# Side-chain chemistry of a minibinder against a Hodgkinia exonuclease domain

The site posed a problem of mixed chemistry. Exposed leucines and aromatic rings lay among amides, charged groups and loop backbone, so a binder had to cover greasy surface without stranding polar atoms. The target was an exonuclease domain-containing protein from Candidatus Hodgkinia cicadicola, possibly a single domain of it, and the binder had 63 residues in three helices.

Target sequence: MIKLNKLLNTTTCVCEVVIDTETTGLDPKHDRIIELAAIEMINGKRTSRVFHSYFNPFPIKVSTSAMAINGLTNEFLSTKPKFKDRVNQFLDLIKNRSLVAHNAVFDAAMINNELTRIGLTNIPNNQWIDTLKLARNLFPGKRNSLSILCKRYKIKSNGQSHSAITDCENLLTLYNLMYFDKTNSILKLSND

Starting binder: MKKSELKKLMQRIYDLAKKQIDKGEPINPDYISMYRILAQFVNEVEPNPTQEEFIKAVKEFLK

The predicted pose of the binder on its target:
């Protein structure tokens, strides 16, 4: 088993980053990212490469409804860096990686609007993998929020819901489970 | 190595992971990595010596 373990660690086929954001609100044109988490996976296995930061959204304020969900106050965020202060570390992490997010259209819009505000190139749409679309294919007609899917797959939360880092960790586990379900279904069809 | 053999190996790994899922246990990350790597090999046009070595090691693990 030393030989297999070595081969698992040296055979790189799939490079991905799981991403989650918390925001001041739900409108990507006007709202700002206040927490960004990203975790690298190689062949579905988490590495030590992690990005996690809070951001000061000034002059935009966290809405009452967003604060009720994510627990991030304007006072807490007032001491945090601006997106531009940490963006290069984030971009280094995601370089040449597929990006995995739940409802990726939202996270992509939020991140690209922040990039545009600081004069940086947007992330191409084809770099994103949307786990909400994957879930809709696996569970048509059902509610497929991250929390509902975590309950469906019996994923035990190891932190507060609606924290970007906790949701990112849960999404990593969820994506691997849904990947198994999707690919095994395809394999059964193609074994004929 | 033929695609049908790769798919059989993937099914055996899936069955191991499914037992963990059904028990409510975390999946062994090595099952995840084996599965993801083999899935990429299925999509490739020609097998190569690195693929053959990896497949042999997986077969030994599963016996």
């Amino acid at each position: 088993m030393i030989k297999l373990n070595k081969l698992l660690n040296t055979t790189t086929c799939v490079c991905e980053v799981v991403i989650d954001t918390e925001t001041t609100g739900l409108d990507p044109k006007h709202d700002r990212i206040i927490e960004l988490a990203a975790i690298e996976m190689i062949n579905g296995k988490r590495t030590s490469r992690v990005f996690h930061s809070y951001f000061n959204p000034f002059p935009i304020k966290v809405s009452t409804s967003a604060m009720a969900i994510n627990g991030l106050t304007n006072e807490f965020l007032s001491t945090k860096p601006k997106f531009k202060d940490r963006v290069n570390q984030f971009l280094d992490l995601i370089k040449n990686r597929s990006l995995v997010a739940h409802n990726a259209v939202f996270d992509a819009a939020m991140i690209n609007n922040e990039l545009t505000r600081i004069g940086l190139t947007n992330i191409p749409n084809n770099q994103w993998i949307d786990t909400l679309k994957l879930a809709r294919n696996l569970f048509p007609g059902k509610r497929n929020s991250l929390s509902i899917l975590c309950k469906r797959y019996k994923i035990k939360s190891n932190g507060q819901s609606h924290s970007a880092i906790t949701d990112c960790e849960n999404l990593l586990t969820l994506y691997n489970l849904m990947y198994f379900d999707k690919t095994n279904s395809i394999l059964k069809l193609s074994n004929d | 190595m033929k695609k049908s053999e790769l798919k059989k190996l993937m099914q055996r790994i899936y069955d191991l992971a499914k037992k963990q899922i059904d028990k409510g246990e975390p999946i062994n990350p090595d099952y995840i990595s084996m599965y993801r790597i083999l899935a990429q090999f299925v999509n490739e046009v020609e097998p190569n010596p690195t693929q053959e070595e990896f497949i042999k090691a997986v077969k030994e693990f599963l016996k």

All structures and binding changes came from a computational model's assessment of each variant, and none was measured.

In the starting complex, binder helix 1 ran along the target's helical surface from Leu177 to Ser190. Helix 2 reached the target's Glu16, its Asn43 to Lys45 loop, and Tyr179 and Phe180. Helix 3 lay against target Leu4, Leu7 and Leu8. Each candidate was built on the baseline, the best design up to that point, and compared with it.

## Asp22Trp + Phe54Trp

The predicted consequence of Asp22Trp + Phe54Trp for complex formation was a loss. In helix 1, Asp22 had only grazed target Lys154, and tryptophan found no lasting partner there. In helix 3, Phe54 had rested on target Leu7 and Leu8, while Trp54 also reached Leu4 and Thr11, hydrogen bonding to the latter. Binder Met34, however, lost target Leu8. The indole may have crowded its neighbours, but either mutation could have been responsible. The baseline was kept.

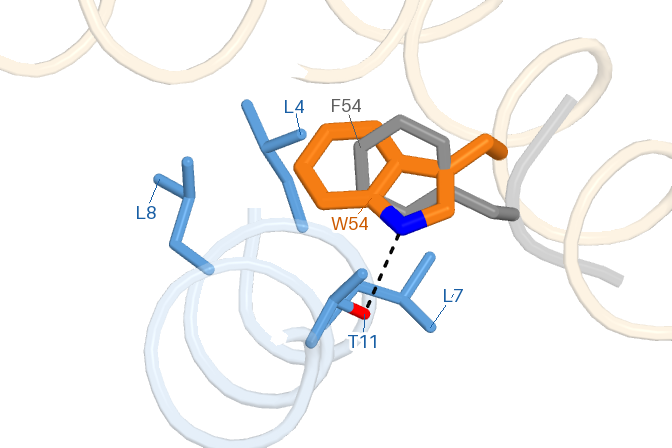
Phe54Trp beside target Leu4, Leu7, Leu8 and Thr11, with the old side chain gray, the new one orange and target residues blue. Each close-up shows one of several predicted models, with close polar atoms joined by dashes; the text counts only contacts that most of the models share.

## Thr50Glu + Phe54Leu

For Thr50Glu + Phe54Leu, predicted affinity was similar to the baseline's. Position 50, in helix 3, had no steady target contact with either side chain. Leu54 kept target Leu7 and exchanged Leu8 for Thr11, while binder Ile37 took up Leu8. Aliphatic carbon seemed able to cover this patch about as well as a ring. Neither mutation was adopted.

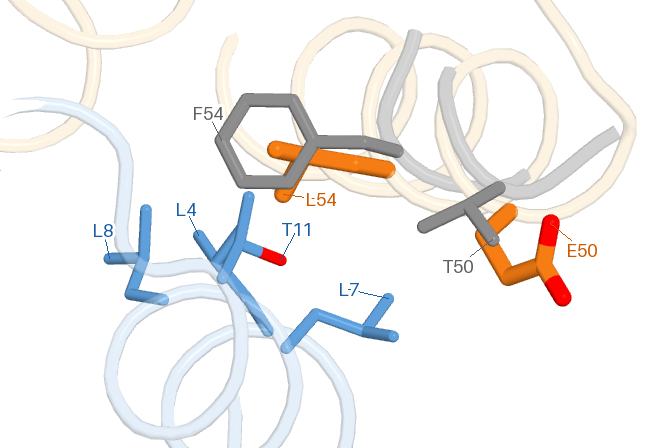
Thr50Glu + Phe54Leu, shown with target Leu4, Leu7, Leu8 and Thr11.

## Arg36Trp + Phe61Tyr

Introduced into the binder, Arg36Trp + Phe61Tyr was predicted to improve binding. Arg36, in helix 2, had formed a salt bridge with target Glu16 and touched Asn43 and Tyr179. Trp36 gave up the charge pair but remained against those residues, spread to Val14, Gly44 and Tyr175, and hydrogen bonded to Asn176. An indole offers a broad nonpolar face and an NH donor, which plausibly suited this partly aromatic, partly polar site.

In helix 3, Tyr61 lay against target Leu4 as phenylalanine had. The contacts pointed toward Trp36 as the main contributor, though the pair was not separated. Both mutations entered the baseline.

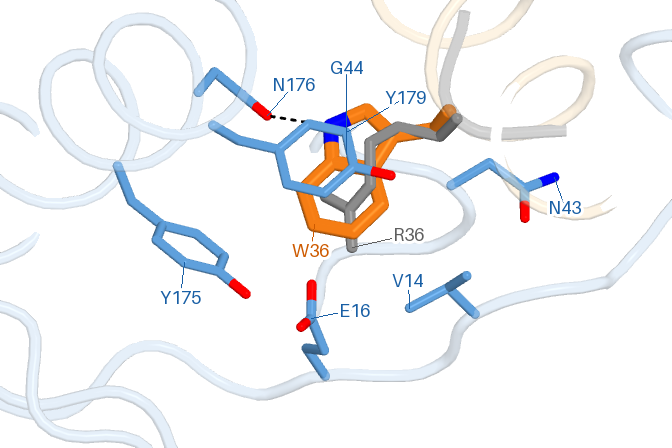
Arg36Trp among target Val14, Glu16, Asn43, Gly44, Tyr175, Asn176 and Tyr179.

## Ala17Ile

Ala17Ile brought a computed gain in complex formation. Both side chains touched target Phe180 from helix 1, but branched isoleucine offered more hydrocarbon to the ring and probably filled space that a methyl group left open. Binder Trp36 now met Phe180 too, and binder Lys18 formed a salt bridge with target Asp181. Ile17 was carried forward.

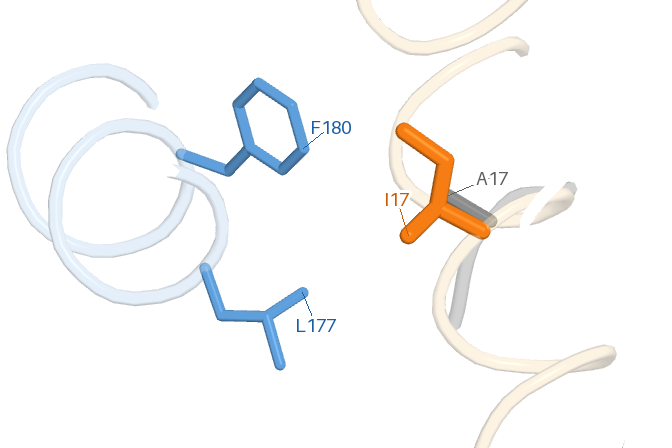
Ala17Ile next to target Leu177 and Phe180.

## Ile32Val + Trp36Phe

The Ile32Val + Trp36Phe variant had far lower predicted affinity than the baseline. The model could not place it reliably, so no new contacts could be read. Ile32, in helix 2, had lain against target Gly44 and Phe180, close to Trp36. Both replacements were smaller, and phenylalanine could not supply the hydrogen bond to target Asn176. Either change, or their combination, might have undermined the central packing. The baseline stood.

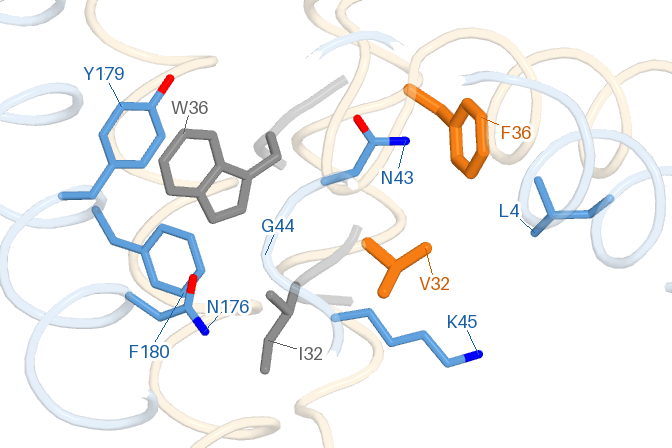
Ile32Val + Trp36Phe laid onto the earlier design's pose, near target Gly44, Asn176, Tyr179 and Phe180.

## Lys7Thr + Trp36His

In this binder, Lys7Thr + Trp36His was a predicted setback for binding. Thr7, in helix 1, preserved lysine's contact with target Leu187 and hydrogen bonded to Asn191. His36 retained the bond to target Asn176 but no longer reached Val14, Glu16 or Tyr175, and binder Ala39 and Gln40 lost their hold on Tyr179. This suggested that a donor could not replace the indole's breadth, although Thr7 may have shared the cost. Both mutations were dropped.

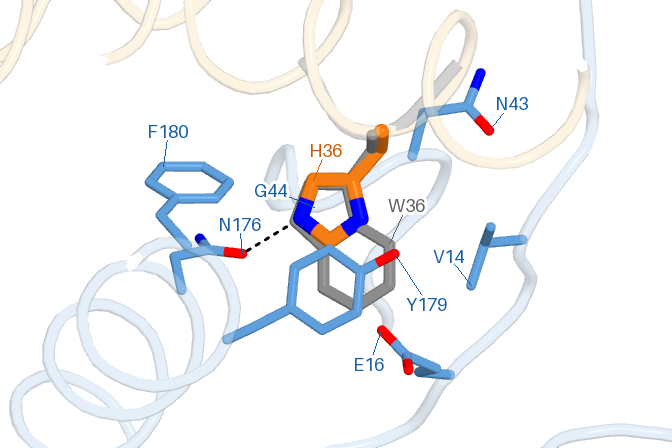
Trp36His with target Val14, Glu16, Asn43, Gly44, Asn176, Tyr179 and Phe180.

## Ile32Val + Glu52Lys

For complex formation, the modelled result of Ile32Val + Glu52Lys was a gain. Val32 touched target Gly44 and Phe180 just as isoleucine had, and position 52, in helix 3, stayed clear of the target before and after its charge reversal. Binder Glu53 lost a salt bridge with target Lys3. These contacts did not explain the gain. Valine was evidently acceptable beside Trp36, however, which cast suspicion on Trp36Phe in the earlier pairing. Val32 and Lys52 joined the baseline.

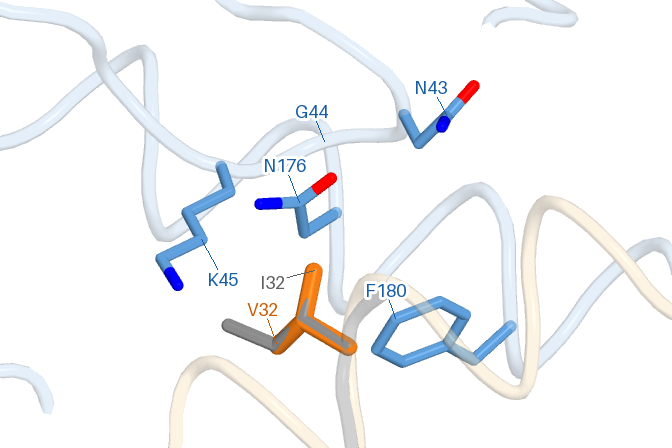
Ile32Val near target Asn43, Gly44, Lys45, Asn176 and Phe180.

## Tyr14Met + Phe54Met

With Tyr14Met + Phe54Met, expected affinity was lower than the baseline's. Tyr14, in helix 1, had covered target Phe180, Asp181 and Asn184 and hydrogen bonded to Asp181. Methionine, lacking ring and hydroxyl, kept only Phe180. Met54 retained target Leu7 and Leu8, though nearby binder Ile37 slipped from Thr11 and Cys13. Losing tyrosine's mixed chemistry was a plausible cause, but was not isolated. The baseline was unchanged.

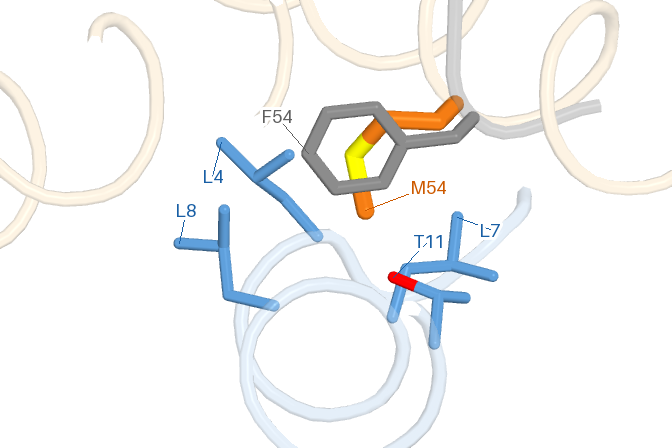
Phe54Met beside target Leu4, Leu7, Leu8 and Thr11.

## Thr50Glu

Introduced alone, Thr50Glu was predicted to be neutral for binding. Neither side chain engaged the target, so the added negative charge apparently had nothing to attract or repel there. Thr50 stayed.

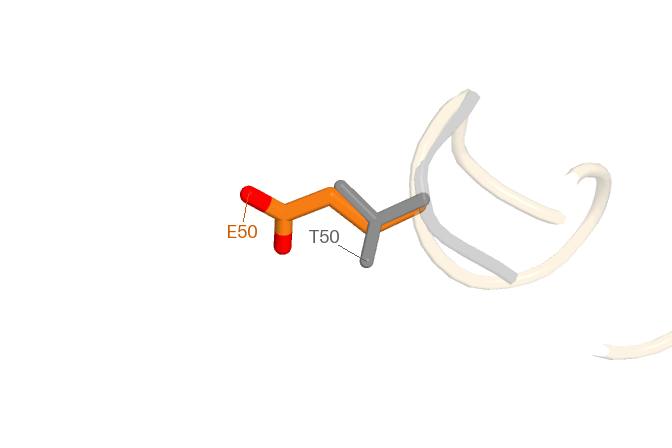
Thr50Glu, with no target residue close enough to be drawn.

## Ile17Ala

The reversion Ile17Ala caused a large predicted loss in complex formation. Alanine still touched target Phe180, but binder Trp36 lost that ring and binder Gln40 lost its hydrogen bond to target Tyr179. Together with the earlier forward mutation, this suggested that bulk at position 17 supported the neighbouring interface as well as its own contact. Ile17 was retained.

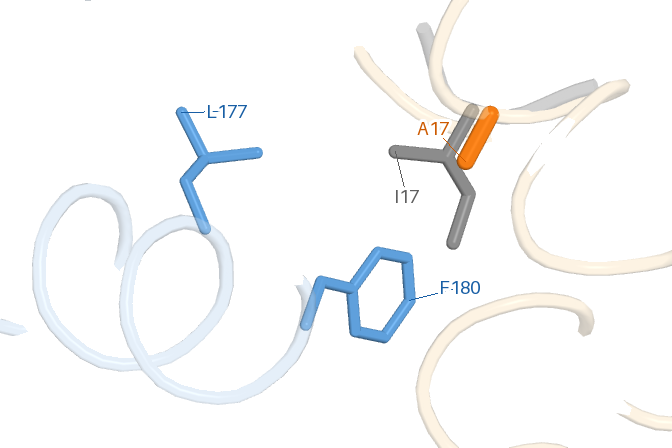
Ile17Ala next to target Leu177 and Phe180.

## Thr50Glu + Phe54Leu on the updated baseline

This time Thr50Glu + Phe54Leu again gave a computed affinity close to the baseline's. Glu50 made no steady contact, Leu54 touched target Leu7 and Thr11, and binder Ile37 covered the Leu8 that phenylalanine had held. Binder Glu53 regained its salt bridge with target Lys3, without evident benefit. The pair was not kept.

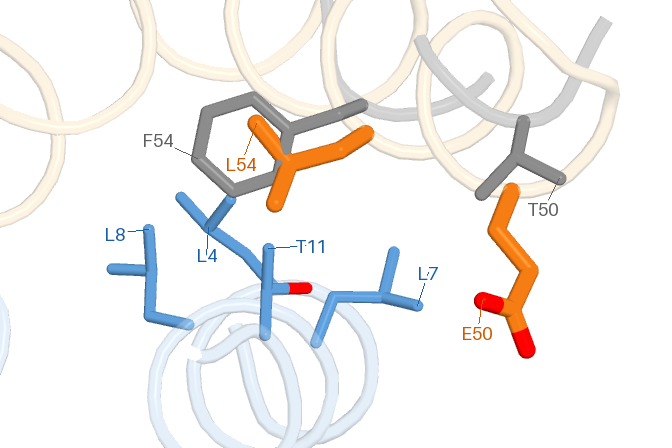
Thr50Glu + Phe54Leu, with target Leu4, Leu7, Leu8 and Thr11 drawn.

## Ser4Lys + Asp30Phe

Placed in the binder, Ser4Lys + Asp30Phe was a severe predicted setback, and no trustworthy bound arrangement emerged. Ser4, in helix 1, had made no lasting target contact. Asp30, early in helix 2, had touched target Leu8 and formed a salt bridge with Lys45. Phenylalanine removed that charge and added a bulky ring, making it the likelier cause, though this candidate alone could not establish that. The baseline stood.

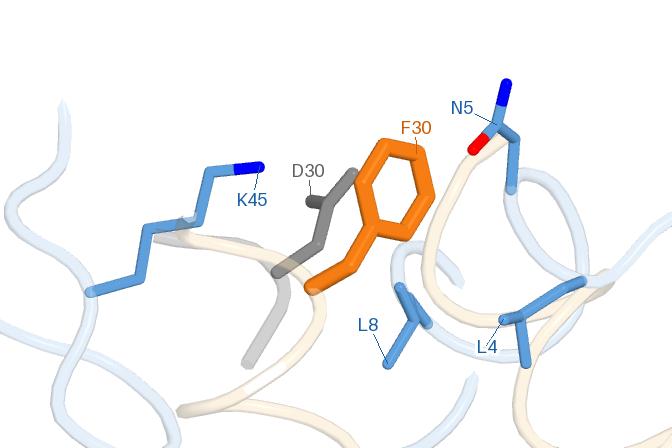
Asp30Phe laid onto the earlier design's pose, near target Leu4, Asn5, Leu8 and Lys45.

## Ser4Lys + Thr50Glu

Ser4Lys + Thr50Glu made essentially no predicted difference to complex formation. Neither position held a steady target contact before or after. Since Lys4 was tolerated here, Asp30Phe became the more probable source of the preceding loss. Neither mutation was carried forward.

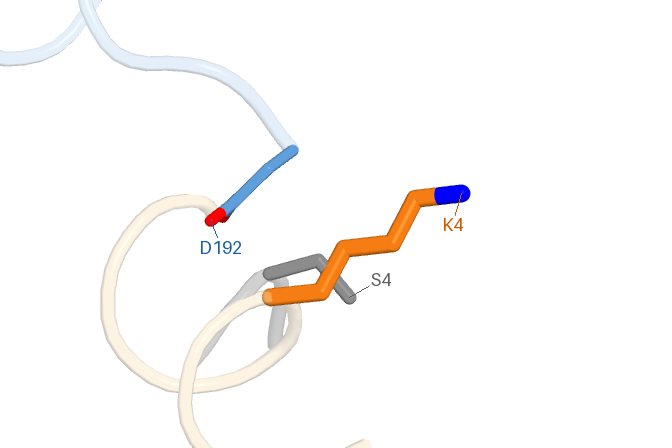
Ser4Lys with target Asp192.

## Phe54Leu

For Phe54Leu alone, modelled affinity was similar to the baseline's. Leucine kept target Leu7 and released Leu8, which binder Ile37 again picked up. That recurring compensation may explain why the smaller side chain was tolerated. Phe54 remained.

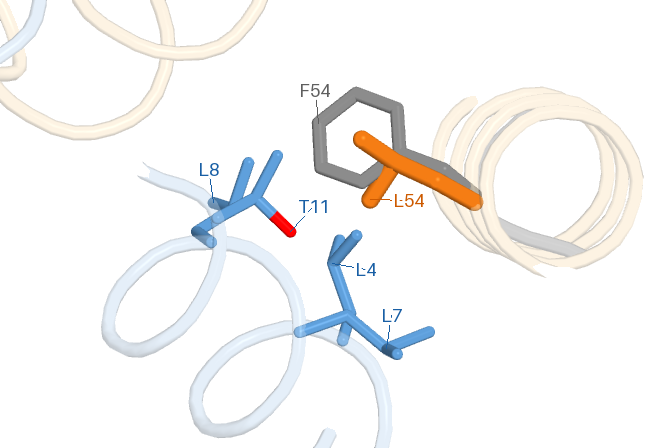
Phe54Leu beside target Leu4, Leu7, Leu8 and Thr11.

## Ser33Gly + Tyr35Glu

Introduced into helix 2, Ser33Gly + Tyr35Glu was expected to weaken binding. Ser33 had hydrogen bonded to the backbone of target Asn43, whereas glycine only brushed that loop. Tyr35 had lain against target Tyr179, Phe180 and Thr183 and bonded to the Asn184 backbone, while glutamate kept only Phe180. The salt bridge from binder Asp30 to target Lys45 also disappeared. Lost hydrogen bonds, a more flexible helix and a charge beside an aromatic ring could all have contributed. The pair was discarded.

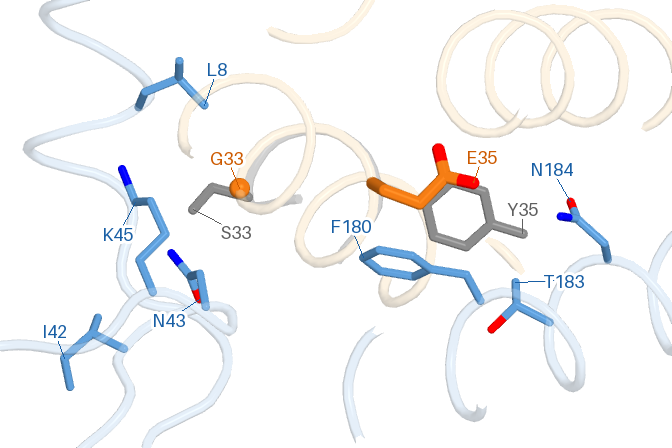
Ser33Gly + Tyr35Glu with target Asn43, Lys45, Phe180, Thr183 and Asn184.

## Asp30Asn + Tyr61His

The computed effect of Asp30Asn + Tyr61His on complex formation was negligible. Asn30 kept target Leu8 but lost the salt bridge with Lys45. His61 retained tyrosine's contact with target Leu4 and added Met1. Unless the mutations offset each other, the salt bridge was dispensable, and the difficulty with Phe30 more likely lay in its bulk or nonpolar character. The baseline was kept.

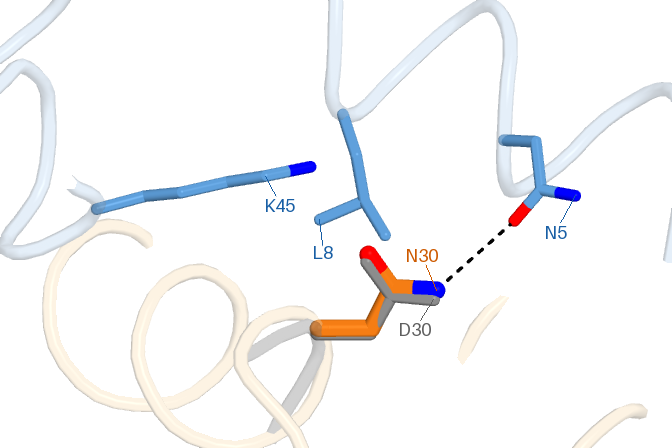
Asp30Asn near target Asn5, Leu8 and Lys45.

## Ile17Tyr + Met34Asn

The Ile17Tyr + Met34Asn variant fell far below the baseline in predicted affinity. Tyr17 reached target Leu177 as well as Phe180, but binder Ile27 lost Leu177 and binder Tyr14 lost Asn184. In helix 2, Met34 had covered target Leu4 and Leu8, whereas polar Asn34 left both and only skimmed Met1. New hydrogen bonds along helix 1 did not compensate. Crowding at position 17, uncovered leucines, or both could have accounted for the loss. Neither mutation was adopted.

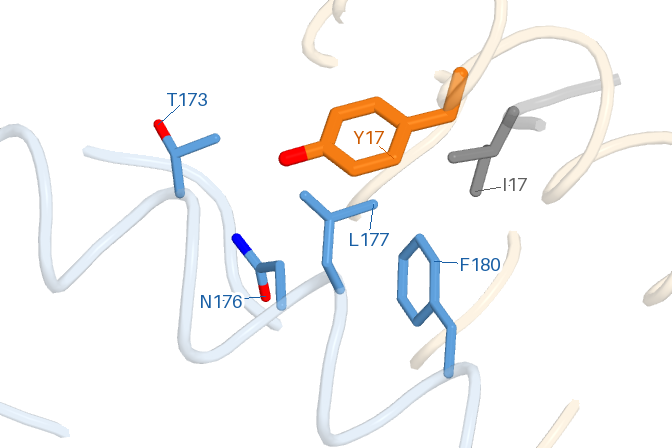
Ile17Tyr among target Thr173, Asn176, Leu177 and Phe180.

## The final design and the target's preferences

The best design carried Ala17Ile + Ile32Val + Arg36Trp + Glu52Lys + Phe61Tyr. It was predicted to bind far better than the starting design, and its interface was modelled with confidence.

Final binder: MKKSELKKLMQRIYDLIKKQIDKGEPINPDYVSMYWILAQFVNEVEPNPTQKEFIKAVKEYLK

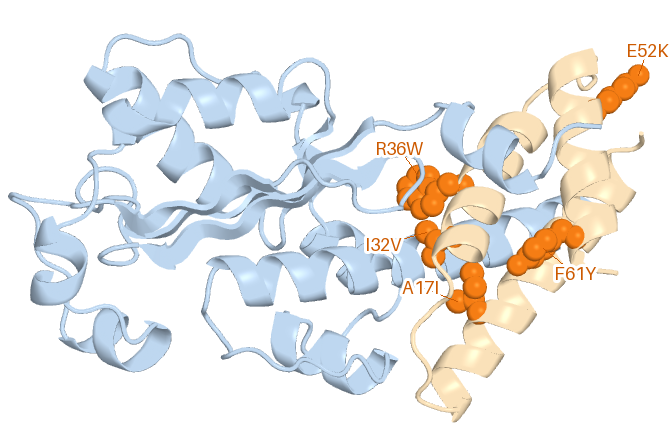
The final complex, with the target pale blue, the binder pale orange and side chains that differ from the start as orange spheres.

The predictions favored close packing around target Tyr179 and Phe180. The best-supported choice was isoleucine at binder position 17, against Phe180. At 36 they favored tryptophan, broad enough to span the site from target Val14 to Tyr179 while hydrogen bonding to Asn176, with valine nearby at 32. On the evidence of paired mutations, they also favored tyrosines at 14 and 35, which combined ring packing with hydrogen bonds, and serine at 33, facing the target's Asn43 backbone.

The target's N-terminal leucines appeared to want nonpolar cover, from methionine at binder position 34, phenylalanine or leucine at 54, and a ring at 61. Position 30 accepted a small polar side chain, charged or not, while positions 4 and 50 tolerated the charges tried. The predictions argued against alanine at 17 and, less directly, against smaller rings at 36, a bulky ring at 30 and stripping the tyrosines. Extra contacts at a mutated residue were no guarantee of a predicted gain, particularly when its neighbours lost theirs.